Student: The target is a leucine-rich repeat domain-containing protein from Haliscomenobacter sp.

Target sequence: MSKEALKRIKENKKSKAKELDLSDCGLNELPKELEELVWLTELDCSNNLIRDLDPIAKLSNLTSLDCTQQSN

Starting minibinder: DPEADQAFLNSVEMRVRAFALIFENQFKDKVTEKQFEKIKKSFEKDVQVLVKKYIGLDLEKGSPASKKFKKDFKKAVKKFKALLEAQAKKNQ

This is the structural model for those sequences.
């Protein structure tokens, strides 16, 4: 569980910013809390070890995704 | 750099799956499965043009090529969504 990723999500809920940077957060999966951020148009989840993208299924405003993952 | 090329290809595959998932969910009751797959195939073709254009380039985060790829891919995503919206309107 990445405390940094959850902190950034909590801050985004408050700000309603359309961009969210979760890059390099030590994630093996996207936090389910991400599903609530329906205002997002841009998500960076690069440099993690994410395989499952289910939490973004409801992010219908998303048009930009950076998801290049770390090797290993 | 083969490792960088494979990471790029994997990220493109993930992006395609991500937007297919988002738009399949969004348009579930507005377009038929056959209509969705036809438009998705058009999106996949657009993405393959981008893969050919950018593979082998320096795509490190923040590089000029990476920034241009991001812009071009966003344009392809917006086209995919617009085609689905147009199809949904015809189905009404």
């Amino acid at each position: 569980m990445s405390k940094e990723a959850l902190k950034r999500i909590k801050e985004n809920k408050k700000s309603k910013a359309k961009e969210l940077d979760l890059s390099d957060c030590g994630l093996n999966e996207l936090p389910k809390e991400l599903e609530e951020l329906v205002w997002l148009t841009e998500l960076d989840c690069s440099n993690n070890l994410i395989r499952d993208l289910d939490p973004i299924a409801k992010l219908s405003n998303l048009t930009s995704l950076d998801c290049t993952q770390q090797s290993n | 750099d083969p490792e960088a090329d494979q990471a790029f290809l994997n990220s493109v595959e993930m992006r395609v799956r991500a937007f297919a998932l988002i738009f399949e969910n969004q348009f579930k009751d507005k377009v038929t499965e056959k209509q969705f797959e036809k438009i998705k195939k058009s999106f996949e073709k657009d993405v393959q043009v981008l893969v050919k254009k950018y593979i082998g380039l320096d795509l490190e985060k923040g590089s000029p090529a990476s920034k241009k790829f991001k812009k071009d891919f966003k344009k392809a995503v917006k086209k995919f969504k617009a085609l689905l919206e147009a199809q949904a309107k015809k189905n009404q």

Tutor: All structures and outcomes here come from computational prediction, so real binding may differ.

Student: What does A18L/F19Y do to the starting binder?

Tutor: Predicted affinity is much lower. Both positions lie in the binder's first helix, where Ala18 grazes the target's Leu53, Ile56 and Leu65, and Phe19 rests against its stretch from Leu62 to Leu65. The variant has no reliable pose. Extra bulk may crowd this patch, but either replacement could be responsible.

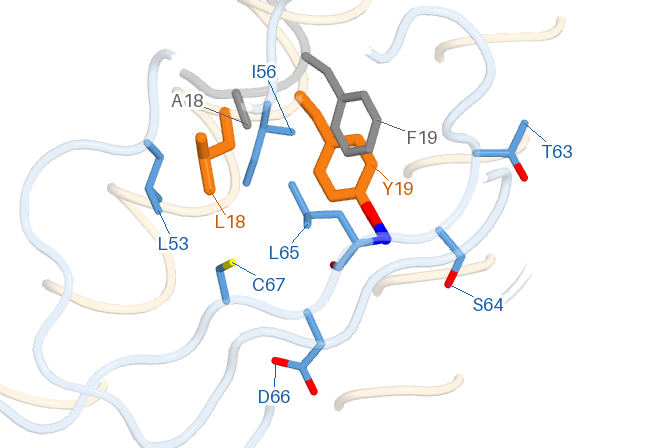
A18L/F19Y near the target's Leu53, Ile56 and Thr63 to Cys67, with old side chains gray, new ones orange and target residues blue. The close-ups each come from a single predicted structure, whose polar contacts are dashed; only those that persist from model to model count as bonds in the text.

Student: How does Q26L/K74F fare?

Tutor: It leaves predicted affinity about the same. Leu26 lies against the target's Ser60, as glutamine does, and Phe74, in the third helix, takes over lysine's contact with the target's Thr63. These greasier side chains find no new partners, and the baseline stays.

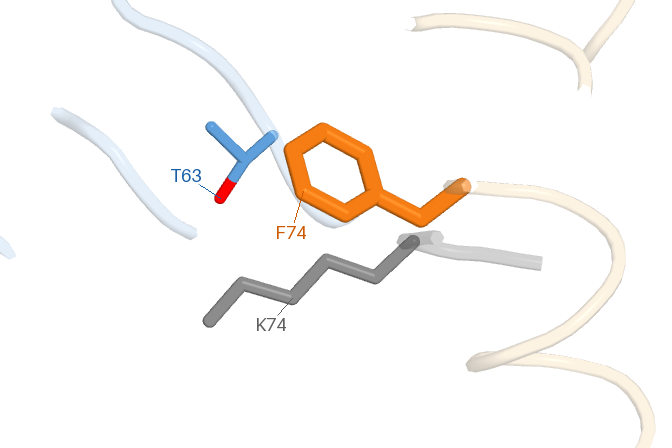
K74F beside the target's Thr63.

Student: And S11P/K61R?

Tutor: Predicted affinity is far lower. In a binder loop, Lys61 forms a salt bridge with the target's Asp44 and a hydrogen bond to its Ser23. Arginine keeps the bridge, adds one to Asp66 and bonds to Ser46 instead. Pro11 retains serine's contacts with the target's Cys67 and Thr68. The contacts don't explain the loss, though proline may strain the first helix.

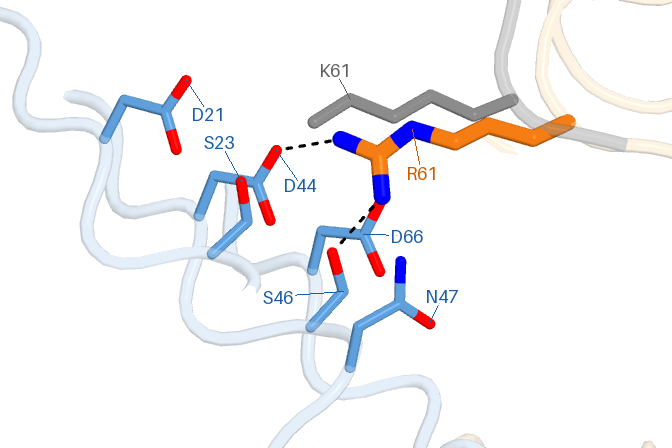
K61R among the target's Ser23, Asp44, Ser46 and Asp66.

Student: What about R17E/K61N?

Tutor: This pair has lower predicted affinity. The binder's Arg17 only brushes the target's Arg51, and glutamate makes no lasting contact. Short, neutral Asn61 gives up the target's Asp44 and Ser23 and merely skims Asp66. The lost salt bridge is a plausible cause, although this trial cannot separate the replacements.

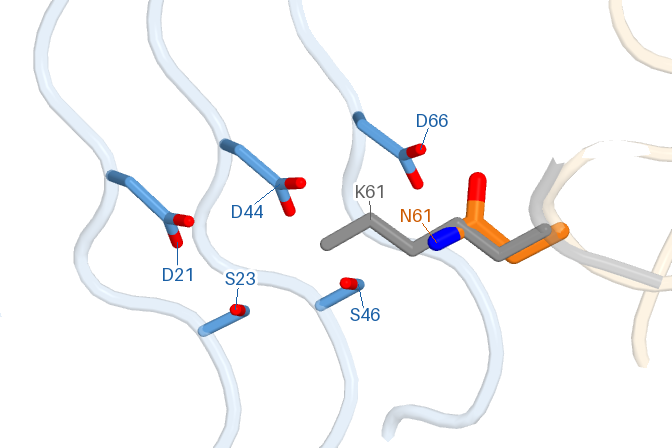
K61N near the target's Ser23, Asp44 and Asp66.

Student: What happens with N25S/K74Q?

Tutor: Predicted affinity is essentially unchanged. The binder's Ser25, like asparagine, is only just in reach of the target's Ala57. Gln74 stays against the target's Thr63 and adds a hydrogen bond to it, with no net benefit. Position 74 seems not to need a positive charge.

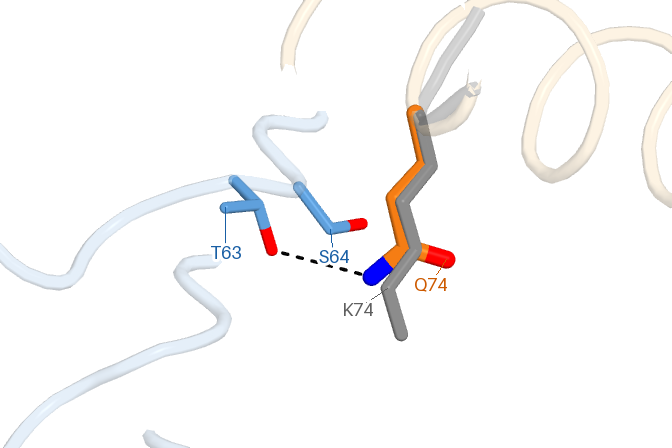
K74Q by the target's Thr63 and Ser64.

Student: What does F19M do alone?

Tutor: The predicted affinity is lower. Phenylalanine covers the target's Leu62 through Leu65, whereas methionine makes only glancing contact with Leu62 and Thr63. The binder's Lys74 and Lys78 also slip off that threonine. A flexible chain is probably a poor substitute for a broad, rigid ring here, even though both are hydrophobic.

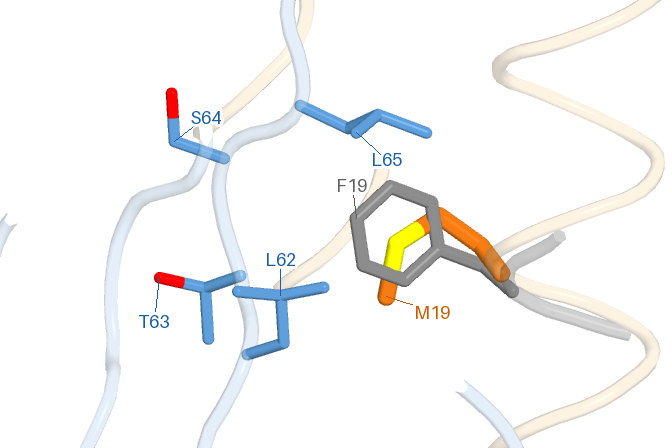
F19M against the target's Leu62 to Leu65.

Student: How about S11D?

Tutor: There is no real change in predicted affinity. The binder's Asp11 keeps serine's contacts with the target's Cys67 and Thr68 and adds hydrogen bonds to their backbone. It also brings a negative charge close to the target's Asp66, which may cancel the gain.

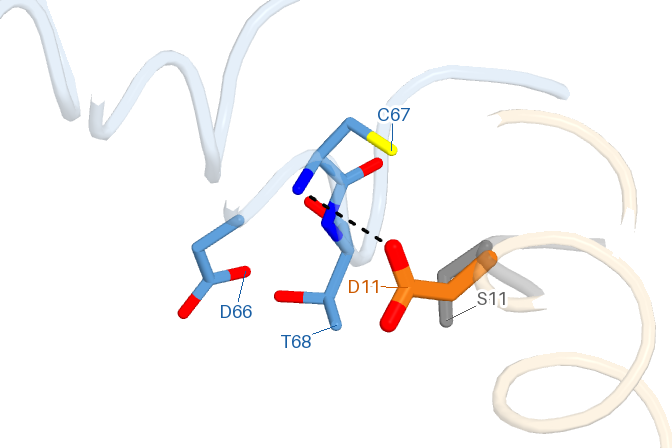
S11D beside the target's Asp66, Cys67 and Thr68.

Student: Where does A7I/A18G lead?

Tutor: To higher predicted affinity, so both replacements enter the baseline. Early in the first helix, Ile7 brushes the target's Gln69 as well as the Thr68 that alanine reaches. Gly18 stays near the target's Leu53 and Ile56 but no longer meets Leu65. Removing a methyl group might let the helix settle better, but such faint contacts don't explain the gain or show which replacement provides it.

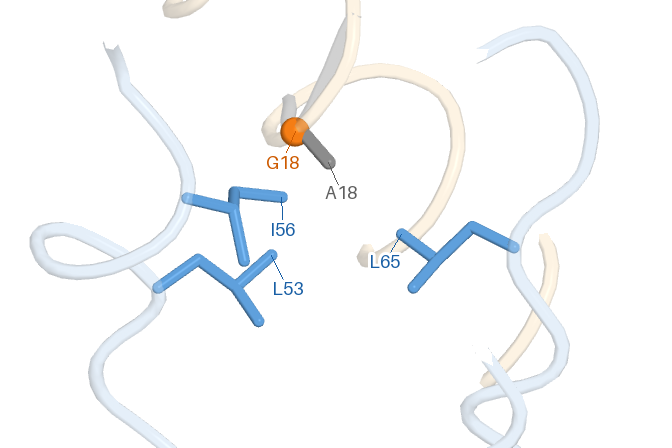
A18G facing the target's Leu53, Ile56 and Leu65.

Student: What does R15L/F19L do to that baseline?

Tutor: Predicted affinity is much lower, and no dependable pose emerges. The binder's Arg15 normally forms a salt bridge with the target's Asp66 and a hydrogen bond to its Leu65 backbone. Leucine can make neither, and the ring at position 19 disappears at the same time.

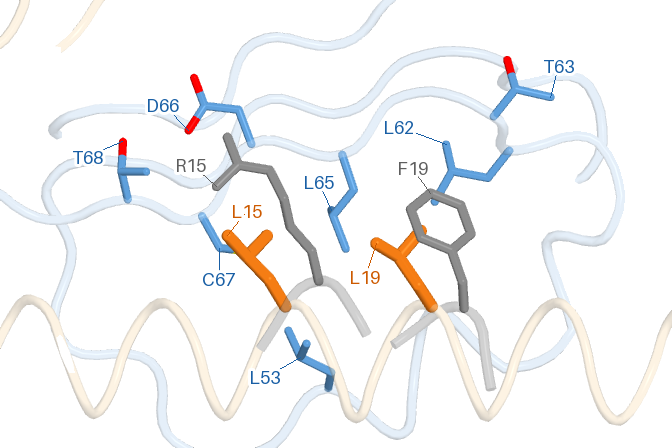
R15L/F19L along the target's Leu62, Thr63 and Leu65 to Thr68.

Student: And F19L/K78N, which keeps Arg15?

Tutor: Again, predicted affinity is far lower. Of phenylalanine's partners on the target, Leu19 keeps only Thr63. In the third helix, Lys78 leans on that same threonine, while the shorter asparagine hardly reaches it. Both may contribute, but the result fits the methionine trial in suggesting that the ring matters.

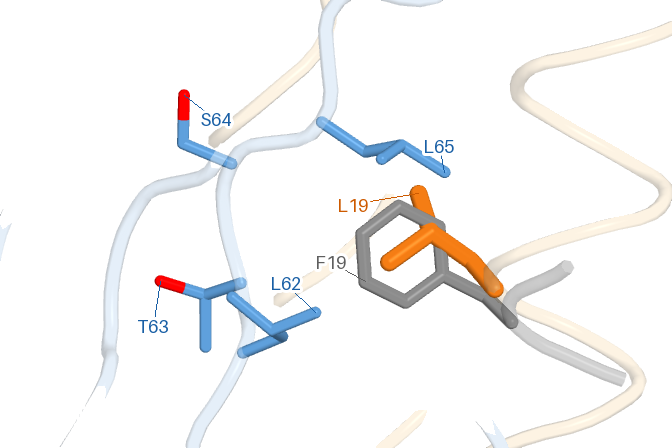
F19L against the target's Leu62 to Leu65.

Student: What comes of K74I?

Tutor: Predicted affinity is higher, and Ile74 is carried forward. Lysine rests on the target's Thr63, while isoleucine also reaches Ser64. A compact, branched side chain probably fits this spot more snugly. Hydrophobicity alone seems insufficient, since the pair containing Phe74 brings no gain.

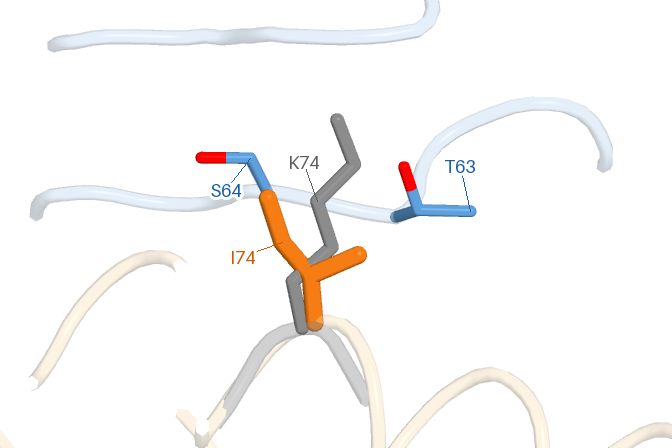
K74I by the target's Thr63 and Ser64.

Student: How does I7T/F19Y compare?

Tutor: Its predicted affinity is much lower. The binder's Thr7 remains peripheral, near the target's Thr68 and Ser71. Tyr19 hydrogen bonds to the backbone of the target's Thr63 and Leu65, but of phenylalanine's packing it keeps only Leu65. The binder's Lys61 and Lys70 also lose their salt bridges. Accommodating the hydroxyl may shift the interface, though tyrosine is not isolated here.

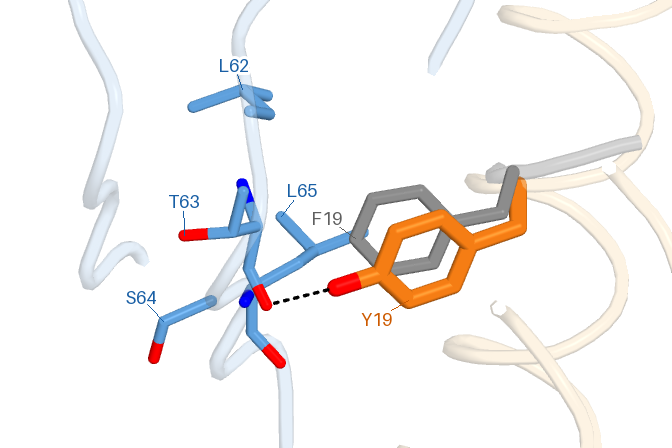
F19Y against the target's Leu62 to Leu65.

Student: What is the effect of R17S/K70E?

Tutor: Predicted affinity ends up far lower. In this baseline, the binder's Arg17 bonds to the backbone of the target's Arg51, and Lys70, in the third helix, pairs with the target's Glu42. Neither new residue holds a contact. The binder's Arg15 also loses its salt bridge, and Ile74 its packing. Repulsion between Glu70 and Glu42 is a likely contributor.

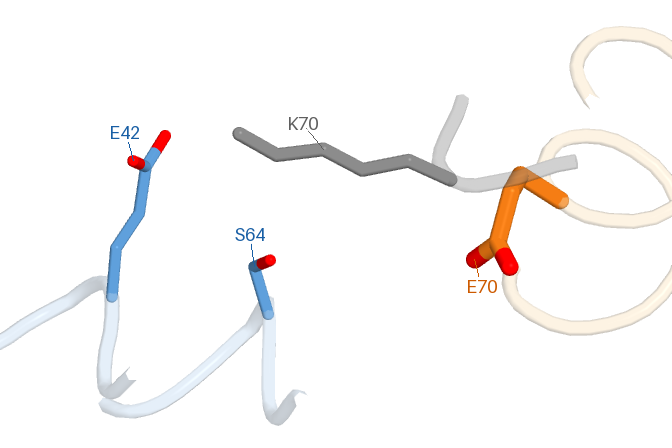
K70E near the target's Glu42 and Ser64.

Student: And R17E by itself?

Tutor: Predicted affinity holds about level, although the hydrogen bond to the target's Arg51 backbone is gone. The binder's Arg17 thus looks dispensable, which points toward K61N and K70E as the costly members of the earlier pairs. The baseline keeps arginine.

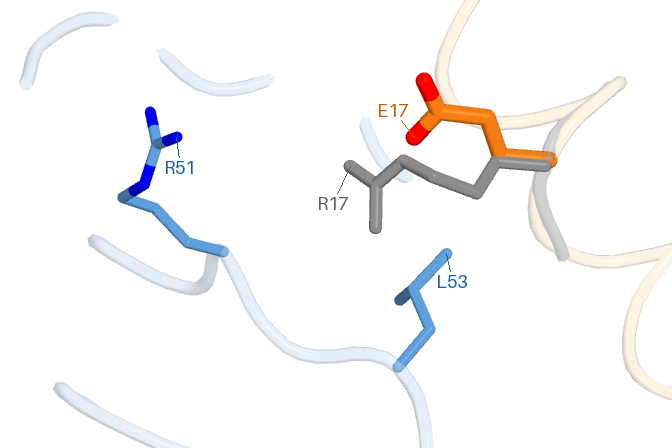
R17E near the target's Arg51 and Leu53.

Student: What about I7R/D29K?

Tutor: The pair makes little difference to predicted affinity. The binder's Arg7 skims the target's Thr68 and Gln69, much as isoleucine does, and loop position 29 has no steady partner with either charge. Both sites appear tolerant, and neither replacement is kept.

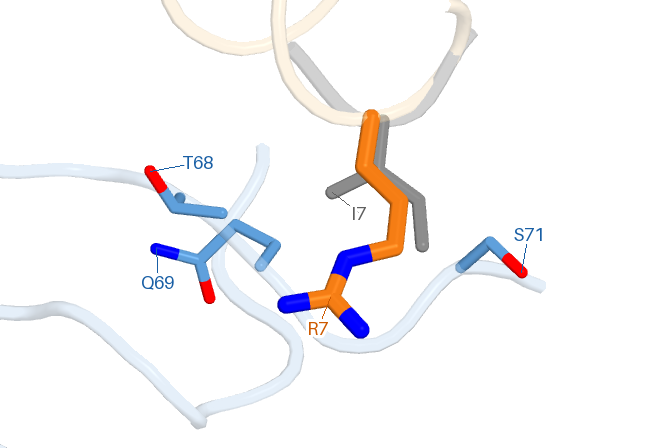
I7R near the target's Thr68, Gln69 and Ser71.

Student: How does M14R/K68A turn out?

Tutor: With higher predicted affinity, making it the new baseline. In the first helix, Met14 lies against the target's Leu53, Cys67 and Gln69. Arginine gives up Leu53 but stays against Cys67, and it hydrogen bonds to Gln69 and to the backbone of Ile50 and Cys67. A long hydrogen bond donor seems to suit this polar loop region. The binder's position 68 has no steady target contact before or after, so Arg14 is the likelier source, though it is not tested alone.

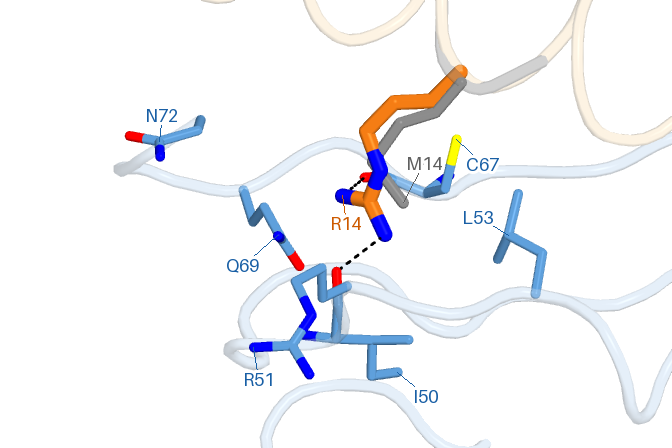
M14R among the target's Ile50, Leu53, Cys67 and Gln69.

Student: What does K70G do?

Tutor: Predicted affinity is much lower, and the binder has no trustworthy pose. Glycine removes the salt bridge to the target's Glu42 and may also loosen the third helix. Together with the glutamate variant, this suggests that the positive charge helps position the binder.

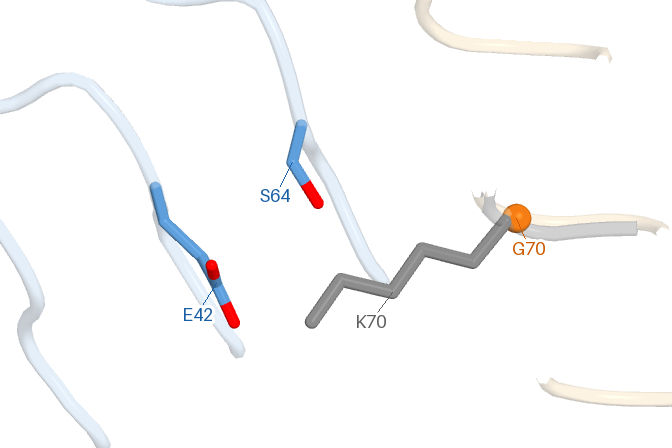
K70G laid onto the baseline's pose, near the target's Glu42 and Ser64.

Student: And R15M/F23V?

Tutor: That also gives far lower predicted affinity. The binder's Met15 only grazes the target's Leu65 and Cys67, without arginine's backbone bond or its bridge to Asp66. Val23 loses phenylalanine's faint contact with the target's Ser60, and the binder's Gln26, Val77 and Lys78 lose their packing. Losing Arg15 probably matters, though shrinking Phe23 could also disturb the binder's fold.

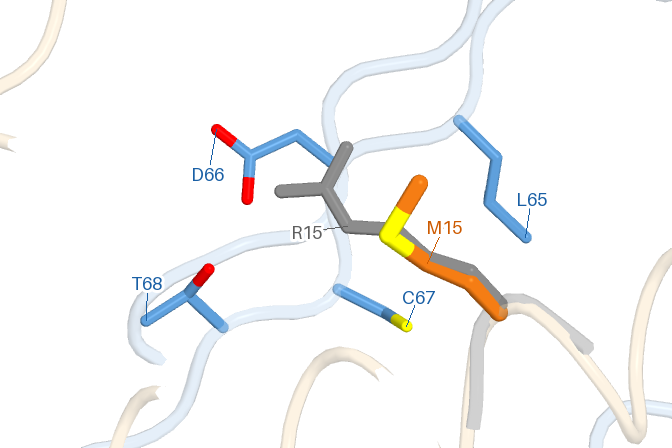
R15M along the target's Leu65 to Thr68.

Student: Which design is best overall?

Tutor: The one carrying A7I/M14R/A18G/K68A/K74I. Its predicted affinity is much higher than the starting binder's, and its interface is modelled with confidence.

Final sequence: DPEADQIFLNSVERRVRGFALIFENQFKDKVTEKQFEKIKKSFEKDVQVLVKKYIGLDLEKGSPASKAFKKDFIKAVKKFKALLEAQAKKNQ

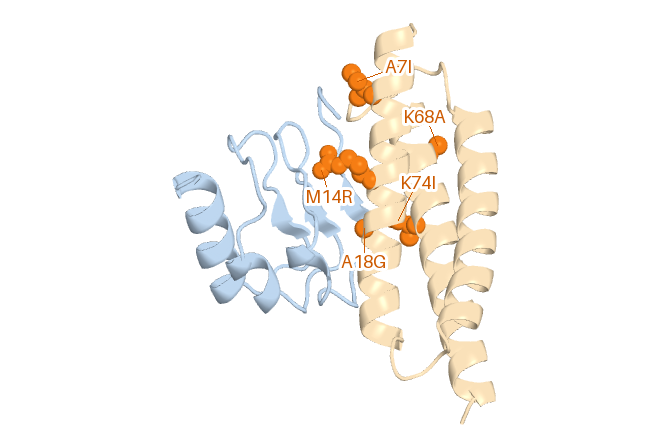
The whole final complex, with the target pale blue, the binder pale orange and side chains that differ from the start as orange spheres.

Student: So what does this target want from a binder?

Tutor: The predictions favor phenylalanine at binder position 19, spread over the target's Leu62 to Leu65, with Leu21 and Ile22 covering the area around its Ala57. They favor positive side chains facing the target's acids: Arg15 for Asp66, Lys61 for Asp44 and Lys70 for Glu42. Binder position 74 does best with isoleucine against the target's Thr63 and Ser64, alongside Val77 and Lys78 on that threonine. Arginine at 14 and a tiny residue at 18 also look favorable, though each arrives as part of a pair. Positions 7, 17 and 29 appear forgiving.

The predictions argue against replacing Phe19 with methionine, leucine or tyrosine, and against removing or reversing those positive charges. Proline at 11 and bulk at 18 are also suspect. An added hydrogen bond is no guarantee of higher predicted affinity, especially if it costs packing or brings like charges together.